Biochemist: The target is the PUA domain of the probable tRNA pseudouridine synthase B from Pyrococcus horikoshii: LPKIWIKDSAVAAVAHGANLTVPGIVKLNVGIKRGDLVAIMTLKDELVALGKAMMTSQEMMQRSKGIAVDVEKVFM
The binder is a nanobody, and it starts as: QVQLQESGGGLVQAGGSLRLSCAASGNTFRNKAMGWYRQAPGKEREFVAAISKNYITAYADSVKGRFTISRDNAKNTVYLQMNSLKPEDTAVYYCASNFGDYWGQGTQVTVSS

Predicted complex (target, then binder):
């Protein structure tokens, strides 16, 4: 799955089911399209959640805010 | 309008390192994603790395762990630190603004065995 790595400060919120917003992102794979299933990862490469991308990779890198991933299943 | 000028290319032995720089003209650099692409002879230009205005990064799988992109907004400059270079990294490296809205002229990187 395409991956999005998030800040330590964002992990708890996503683990409790909050959607991922752009300010929480540190690193991502290219090629994500809207609607893609994506993996949200800690910076230690631990799976936090799966969700639906609400933005492309390019949009996530261009925008300052907004929902990047609609979280569907939490693993933490 | 953005003008991009790459520098830092050259000839290096396999296993070596180079640091590429890309100087951008204009005040809009801070608001743009910046990136590096490369093109080997006879091949299509391929993505290498990008960094957003907010420092979000992305890398091609082939360079992950070896290359690091960074930016200095005060100097309007983006960098590509290339470590553990391989002959397969031989290419012309292009700086790009906003995923290809503007391109530099390119700088040659040649990695010899």
């Amino acid at each position: 799955l395409p991956k999005i790595w998030i800040k330590d400060s964002a992990v708890a919120a996503v683990a409790h089911g909050a959607n991922l917003t752009v300010p929480g992102i540190v690193k991502l794979n290219v090629g994500i399209k809207r609607g893609d299933l994506v993996a949200i990862m800690t910076l230690k490469d631990e799976l936090v959640a799966l969700g639906k991308a609400m933005m492309t990779s390019q949009e996530m890198m261009q925008r300052s805010k907004g929902i990047a991933v609609d979280v569907e299943k939490v693993f933490m | 309008q953005v003008q991009l000028q790459e520098s830092g290319g050259g000839l290096v032995q396999a296993g070596g390192s180079l640091r590429l720089s890309c100087a951008a003209s204009g005040n809009t650099f801070r608001n743009k994603a910046m990136g590096w692409y490369r093109q080997a002879p006879g091949k299509e230009r391929e993505f290498v790395a990008a960094i957003s205005k907010n420092y979000i990064t992305a890398y091609a799988d082939s360079v992950k762990g070896r290359f690091t992109i960074s930016r200095d907004n005060a100097k309007n400059t983006v960098y590509l630190q290339m470590n553990s270079l391989k002959p397969e990294d031989t290419a012309v490296y292009y700086c790009a603004s906003n995923f290809g809205d503007y391109w530099g002229q390119g700088t040659q990187v040649t990695v010899s065995s």
Residues are numbered sequentially along each chain as shown, not by an antibody scheme. Where does the binder sit?

Structural biologist: On a largely greasy patch of the target: the strand residues Val26 to Asn29, the neighbouring loop residues Ile25 and Val30, and a helix offering Gln58, Met61 and Gln62. The binder's CDR2 does most of the work. Its Ala50, Ser52, Ile56 and Ala58 pack against target Met61, Ile56 and Ala58 also reach Leu28, and Thr57 pairs backbone to backbone with Val26 and Leu28. Lys53 hydrogen-bonds to Ser64. In CDR3, Asn98 hydrogen-bonds to Gln62, and Phe99 lies against Gln58, Met61 and Gln62. Framework Phe47 covers Val30. Structures and binding outcomes alike are computed from models of the complex; nothing here is measured.

Biochemist: I'll call the best design so far the parent sequence. The first design makes four edits: Lys53 to Gln, Thr57 to Ile and Ala58 to Trp in CDR2, and Asn98 to Ser in CDR3. How do they affect the bound state?

Structural biologist: It is predicted to be strongly destabilised, so the parent sequence stays. The model settles on no reliable placement, leaving no new contacts to read. Trp58 is far bulkier than the alanine that sat against Leu28 and Met61, so crowding may contribute, but the four edits can't be separated.

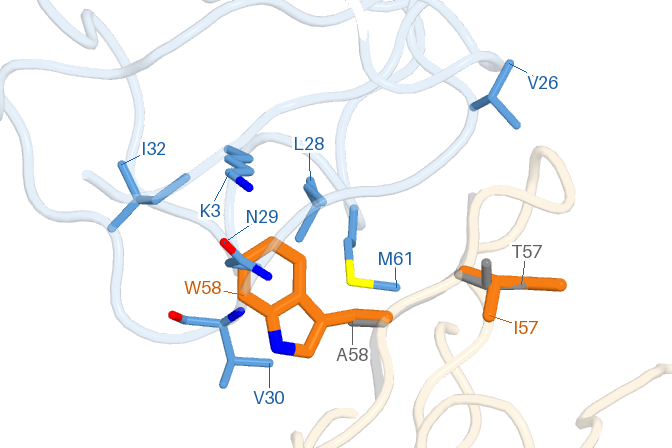
Close-up of Ala58 to Trp and Thr57 to Ile, laid onto the earlier pose, near target Leu28, Val30 and Met61; old side chains are gray, new ones orange and target residues blue. In every panel, a dashed line is a polar contact in that particular model; a bond that most other predictions lack is treated as absent in the text.

Biochemist: Next, Ala50 to Asn, Tyr55 to Lys and Thr57 to Asp in CDR2, with Phe99 to Val in CDR3. Does this design bind better or worse than the parent sequence?

Structural biologist: Much worse, by prediction, and it is dropped. The binder moves to a different part of the target. Val99 now packs on Leu1, Lys3, Ala39 and Leu47, the backbone of Asp57 hydrogen-bonds to Lys73, Asn50 only grazes Leu47 and Phe75, and Lys55 holds nothing steadily. Valine lacks the aromatic ring that covered Gln58, Met61 and Gln62, which may loosen the original grip, though any of the four edits could share the blame.

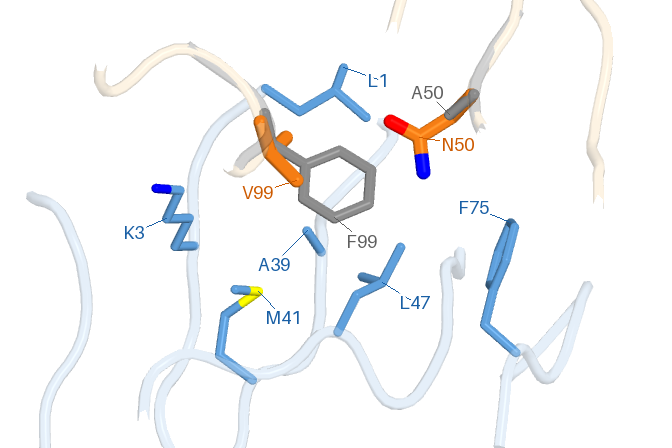
Close-up of Phe99 to Val and Ala50 to Asn, with the old binder laid onto the new pose, near target Leu1, Lys3, Ala39, Leu47 and Phe75.

Biochemist: Now a single edit, Lys53 to His in CDR2. Does the design bind the target more or less avidly?

Structural biologist: More avidly, according to the prediction, so His53 joins the parent sequence. The contacts don't explain it: lysine's hydrogen bond to Ser64 disappears, and histidine makes only slight contact with Gln62 and Ser64.

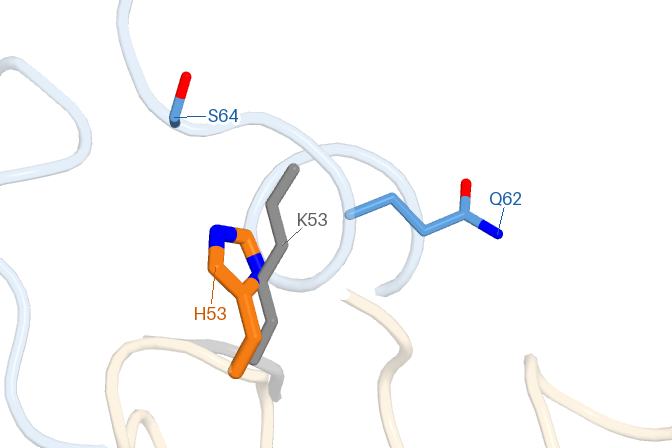
Close-up of Lys53 to His, near target Gln62 and Ser64.

Biochemist: Ala33 to Ile, in CDR1. Ala33 only brushes target Met61. Does the edit strengthen or weaken the complex?

Structural biologist: It is predicted to weaken it, and Ala33 stays. Ile33 does pack on Met61 and Gln62, but Ala50 and Phe99 give up their packing on Met61, and Asn98 loses its hydrogen bond to Gln62. The larger side chain probably gains its contact at its neighbours' expense.

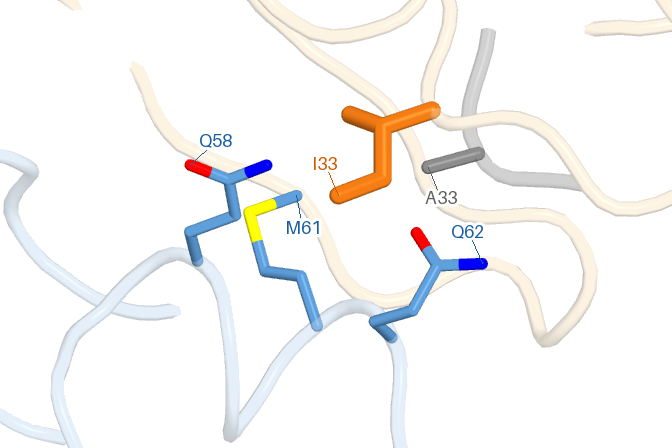
Close-up of Ala33 to Ile, near target Gln58, Met61 and Gln62.

Biochemist: Thr57 to Glu, in CDR2. True or false: this edit changes binding very little?

Structural biologist: True, as modelled; binding is about the same, and the parent sequence keeps Thr57. The backbone hydrogen bonds with Val26 and Leu28 survive. They don't depend directly on the side chain, which probably explains the tolerance.

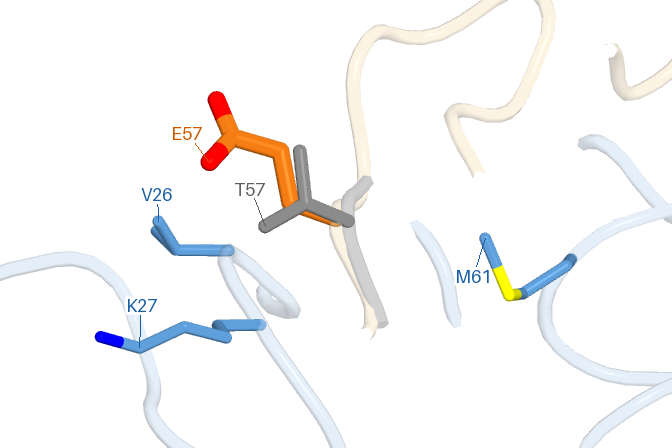
Close-up of Thr57 to Glu, near target Val26, Lys27 and Met61.

Biochemist: Combine that edit with two others: Ala33 to Ile, Tyr55 to Phe and Thr57 to Glu. What happens to the bound state?

Structural biologist: The prediction has it strongly destabilised, and the design is set aside. Glu57 keeps its backbone pairing and also packs on Lys27, Tyr59 gains a backbone hydrogen bond with Leu28, and Phe55 merely touches Val26, as Tyr55 did. Against that, Ala50 loses Met61 and Asn98 loses Gln62. Those losses also accompany Ile33 alone, but they don't account for so large a drop.

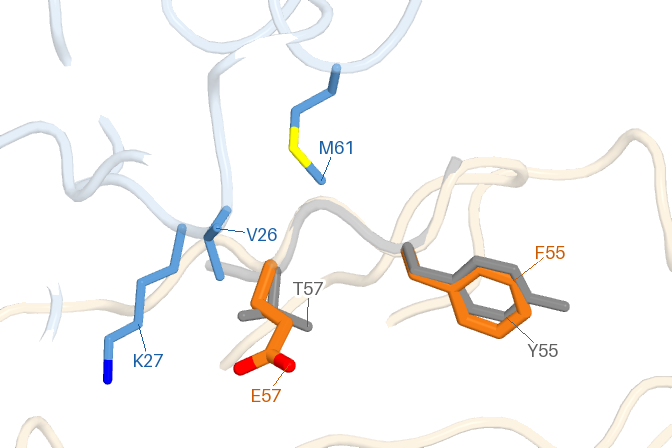
Close-up of Thr57 to Glu and Tyr55 to Phe, near target Val26, Lys27 and Met61.

Biochemist: Ala33 to Pro, Ser52 to Ala, Tyr55 to Thr and Phe99 to Leu. Better or worse?

Structural biologist: Far worse, in the prediction, so the parent sequence is unchanged. The model can't place this binder dependably. Leucine is greasy but not aromatic, so it may replace Phe99 poorly against Gln58, Met61 and Gln62; the other three edits are equally open to suspicion.

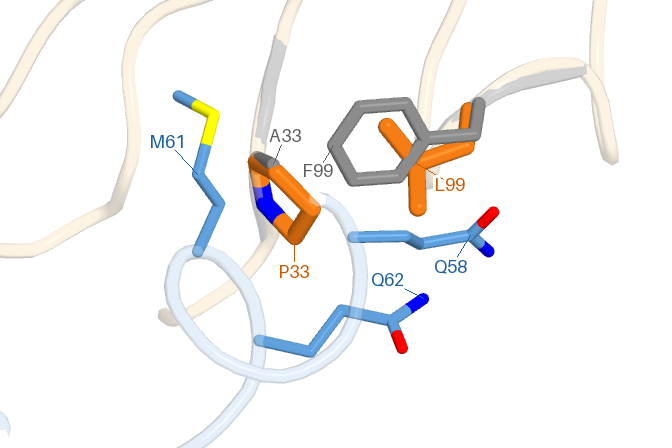
Close-up of Phe99 to Leu and Ala33 to Pro, laid onto the earlier pose, near target Gln58, Met61 and Gln62.

Biochemist: Ala33 to Ile again, this time with His53 to Ser and Thr57 to Trp. Is the design more or less avid?

Structural biologist: Much less avid, it is predicted, and none of the edits is kept. Trp57 retains the backbone pairing and packs on Val26 and Lys27, while Ile33 packs on Met61 and Gln62. Ser53 has no steady contact, Ala50 lets go of Met61, and Asn98 loses its bond to Gln62. The added packing evidently doesn't compensate, though the contacts don't show which edit costs most.

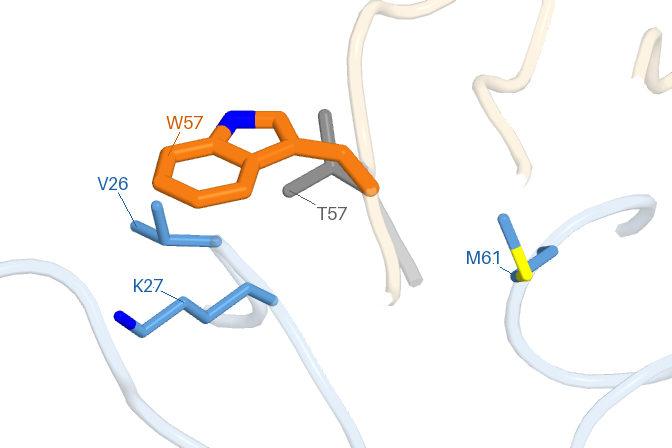
Close-up of Thr57 to Trp, near target Val26, Lys27 and Met61.

Biochemist: Four CDR2 edits: Ala50 to Ile, Ile51 to Tyr, Tyr55 to Met and Thr57 to Leu. Do they strengthen or weaken the complex?

Structural biologist: They weaken it severely, on the model's reckoning, and the parent sequence stands. No trustworthy placement emerges. Ile50 and Tyr51 both add bulk beside Met61, so crowding is a plausible cause, but not an isolated one.

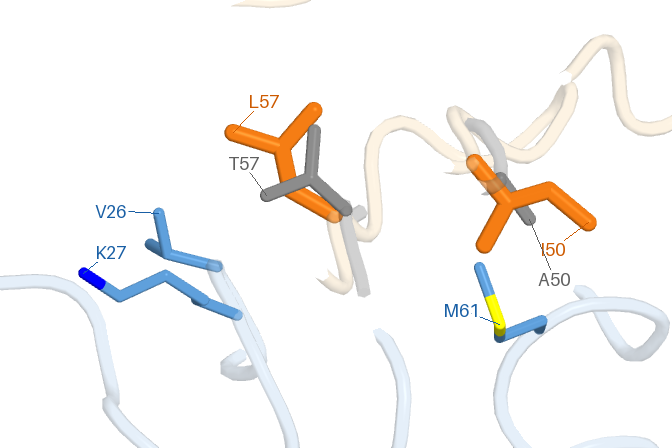
Close-up of Thr57 to Leu and Ala50 to Ile, near target Val26, Lys27 and Met61.

Biochemist: Ser52 to Arg, His53 to Phe, Ile56 to Glu and Phe99 to Trp. True or false: binding hardly changes?

Structural biologist: False; binding is predicted to deteriorate badly, and the design is rejected. Again the model finds no dependable pose. Glu56 would put a charge where isoleucine packed on Ile25, Leu28 and Met61, a likely penalty, but the other three edits may matter as much.

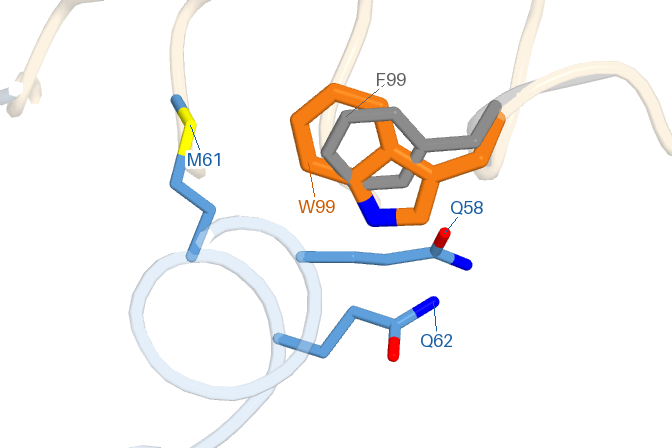
Close-up of Phe99 to Trp, laid onto the earlier pose, near target Gln58, Met61 and Gln62.

Biochemist: Thr57 to Arg, alone. What is the impact on the bound state?

Structural biologist: Essentially none is predicted, and Thr57 remains. Arg57 keeps both backbone hydrogen bonds, with Val26 and Leu28. Glutamate did the same, so neither sign of charge seems to matter much here.

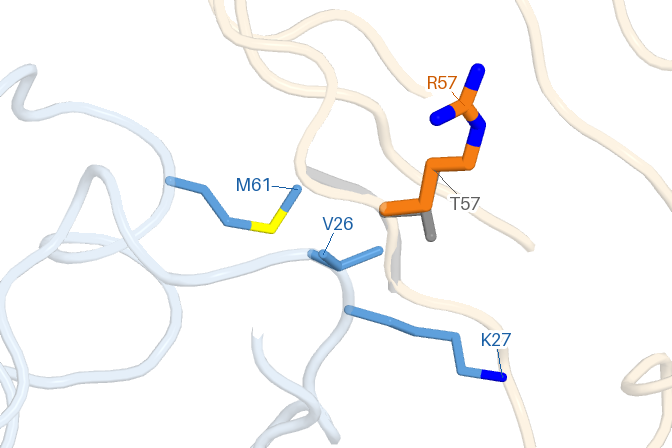
Close-up of Thr57 to Arg, near target Val26, Lys27 and Met61.

Biochemist: Thr28 to Gly in CDR1, with Thr57 to Glu and Ala58 to Met in CDR2. Does it bind better or worse?

Structural biologist: Better, the prediction says, and all three edits enter the parent sequence. Met58 packs on Leu28, Asn29, Val30 and Met61, where alanine reached only Leu28 and Met61. Glu57 keeps the backbone pairing, and residue 28 has no steady contact before or after. Ala50 loses its packing on Met61 and Ile56 its packing on Leu28. Met58's longer greasy side chain is the likeliest source of the gain, though it wasn't tested alone.

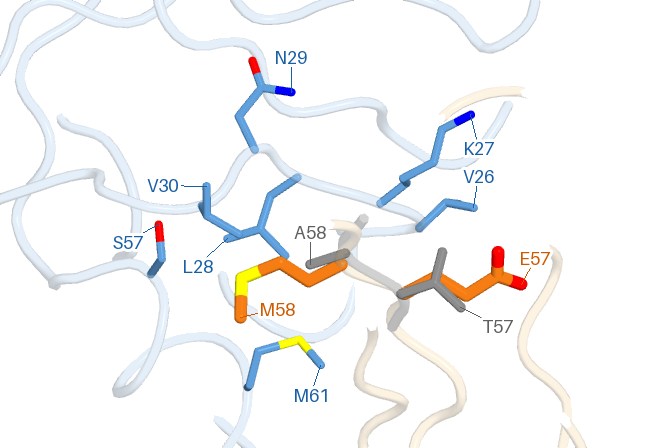
Close-up of Ala58 to Met and Thr57 to Glu, near target Val26, Lys27, Leu28, Asn29, Val30, Ser57 and Met61.

Biochemist: With Met58 in place, try Ala33 to Ile alone. More or less avid?

Structural biologist: Equally avid, as predicted, so Ala33 is retained. Ile33 packs on Met61 and Gln62, and Tyr59 gains backbone hydrogen bonds with Leu28 and Val30. Met58 exchanges Asn29 for Ser57, and Asn98 loses its bond to Gln62. Gains and losses appear to balance.

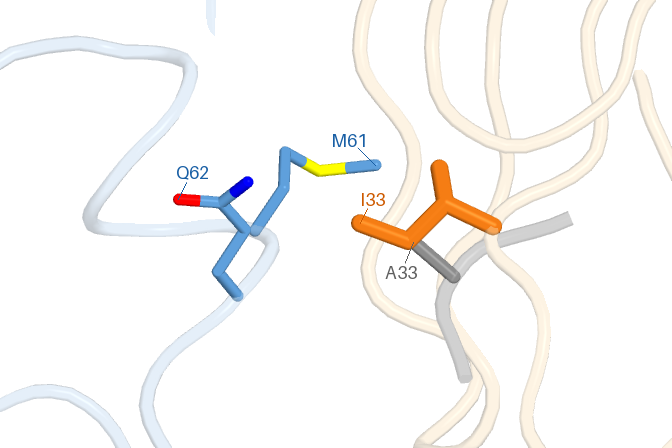
Close-up of Ala33 to Ile, near target Met61 and Gln62.

Biochemist: Tyr55 to Phe, alone. Does it strengthen or weaken the complex?

Structural biologist: Neither, by the model's estimate, and Tyr55 stays. Both side chains barely meet Val26, so removing the hydroxyl probably costs little.

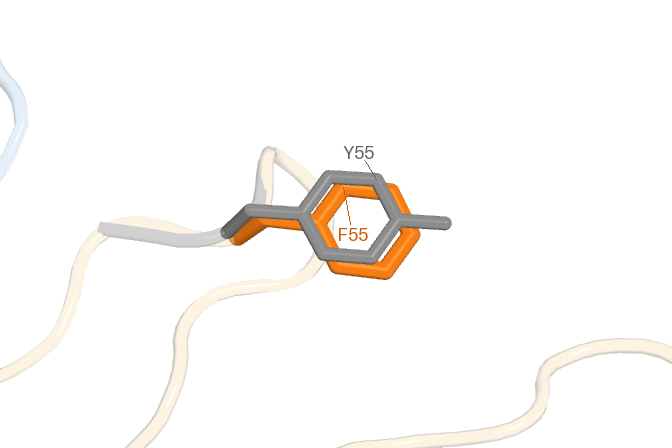
Close-up of Tyr55 to Phe, with no target residue close enough to be drawn.

Biochemist: Ala50 to Ile, His53 to Ser, Glu57 to Val and Phe99 to Ser. True or false: little changes?

Structural biologist: False; a large loss of binding is predicted, and the parent sequence is kept. The pose is unreliable. Ser99 is small and polar where Phe99 packed on Gln58, Met61 and Gln62, so lost packing is a reasonable suspicion, but four edits changed together.

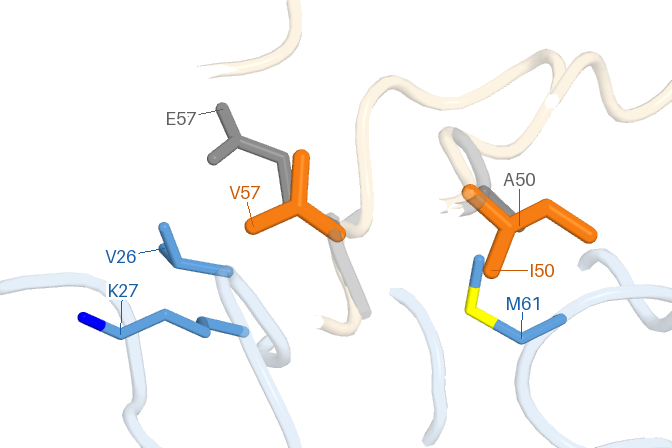
Close-up of Glu57 to Val and Ala50 to Ile, near target Val26, Lys27 and Met61.

Biochemist: Ala33 to Ile, Ser52 to Asn, His53 to Lys and Tyr55 to Phe. How does the bound state respond?

Structural biologist: It is predicted to be stabilised, and all four edits are carried forward. Asn52 still packs on Met61, and its side chain adds a hydrogen bond to that residue's backbone. Ile33 brings the same rearrangement as when tested alone, including the Tyr59 pairing and the loss of Asn98's bond. Lys53 has no steady contact, and Phe55 still only grazes Val26. Since Ile33 and Phe55 were each neutral alone, Asn52's new bond is a likely contributor, but Lys53 or the combination could matter too.

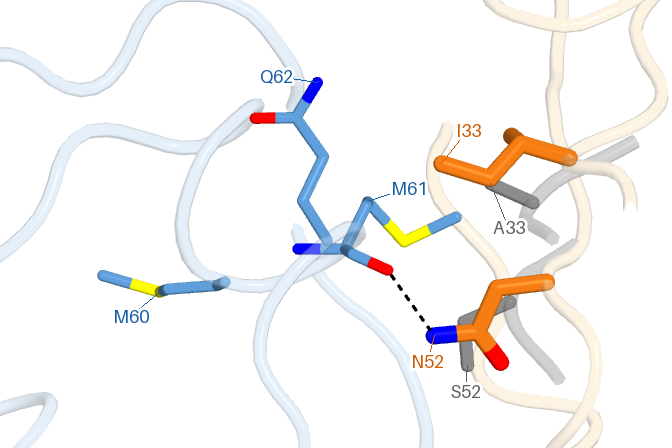
Close-up of Ser52 to Asn and Ala33 to Ile, near target Met60, Met61 and Gln62.

Biochemist: Now Gly28 to Thr, Asn52 to Ser, Phe55 to Tyr and Glu57 to Thr. Better or worse?

Structural biologist: Much worse, as computed, so the parent sequence holds. Ser52 still packs on Met61 but loses the hydrogen bond to its backbone. Tyr59 loses its pairing with Leu28 and Val30, and Met58 exchanges Ser57 for Asn29. Thr57 keeps its own pairing, and residues 28 and 55 contact the target no more than before. The missing hydrogen bonds probably contribute, without revealing which edit is responsible.

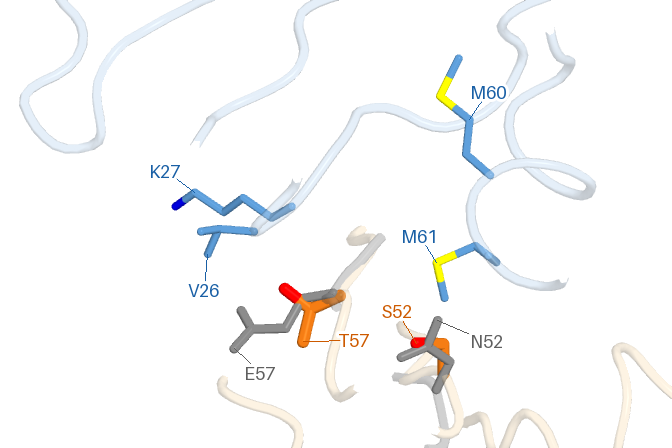
Close-up of Glu57 to Thr and Asn52 to Ser, near target Val26, Lys27, Met60 and Met61.

Biochemist: Met58 to Ile, alone. More or less avid?

Structural biologist: Far less avid, the prediction indicates, and Met58 stays. Yet Ile58 touches Leu28, Asn29, Val30, Ser57 and Met61, at least as many neighbours as methionine. The only listed loss is Phe99's packing on Gln62, so the contacts don't explain the size of the drop.

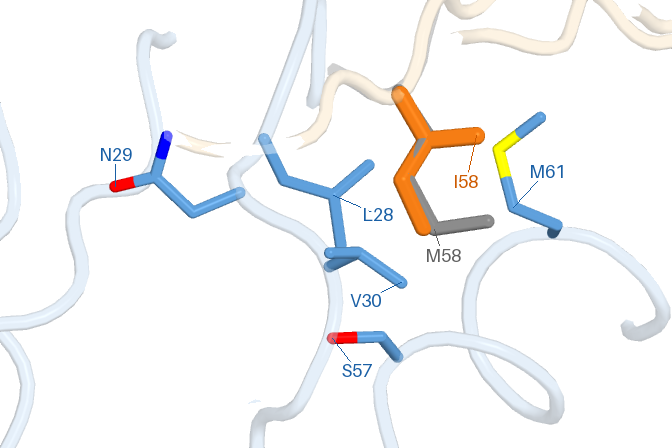
Close-up of Met58 to Ile, near target Leu28, Asn29, Val30, Ser57 and Met61.

Biochemist: Which design finishes best?

Structural biologist: The one with Gly28, Ile33, Asn52, Phe55, Glu57 and Met58, and with Lys53 back as at the start. It is predicted to bind far better than the starting design.
The final sequence is: QVQLQESGGGLVQAGGSLRLSCAASGNGFRNKIMGWYRQAPGKEREFVAAINKNFIEMYADSVKGRFTISRDNAKNTVYLQMNSLKPEDTAVYYCASNFGDYWGQGTQVTVSS

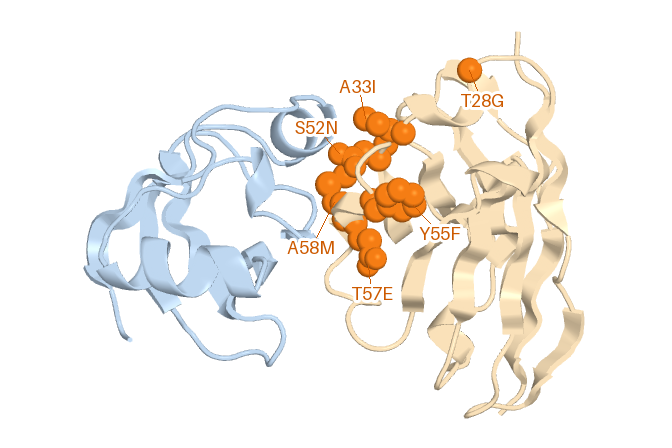
The whole final complex, with the target pale blue, the binder pale orange, and the side chains that differ from the start shown as orange spheres.

Biochemist: So what does this target want from a binder?

Structural biologist: The predictions favor a greasy surface over Met61, Leu28 and Val30, framed by backbone pairing along the strand. At 58, a long, flexible methionine looks best; isoleucine alone costs a great deal. At 56, isoleucine packs on Ile25 and Met61, and the one design with a charge there fails. At 99, keep phenylalanine: valine, leucine, tryptophan and serine all appear in failing designs, though never alone.

At 52, asparagine is favored for its packing and hydrogen bond at Met61, with the caveat that it was never tested singly. At 57, the backbone pairing matters more than the side chain, since threonine, glutamate and arginine come out about equal in single edits. Position 33 depends on context: isoleucine hurts beside Ala58 but is neutral once Met58 is present. Position 55 accepts tyrosine or phenylalanine, and 53 remains unsettled, because histidine and lysine each appear in an improvement.

Avoid bulk at 50, where isoleucine occurs only in failing designs, and be wary of changing several contact residues at once. Finally, framework Lys64 packs on Trp5 but sits near Lys27, a like charge that may be worth relieving.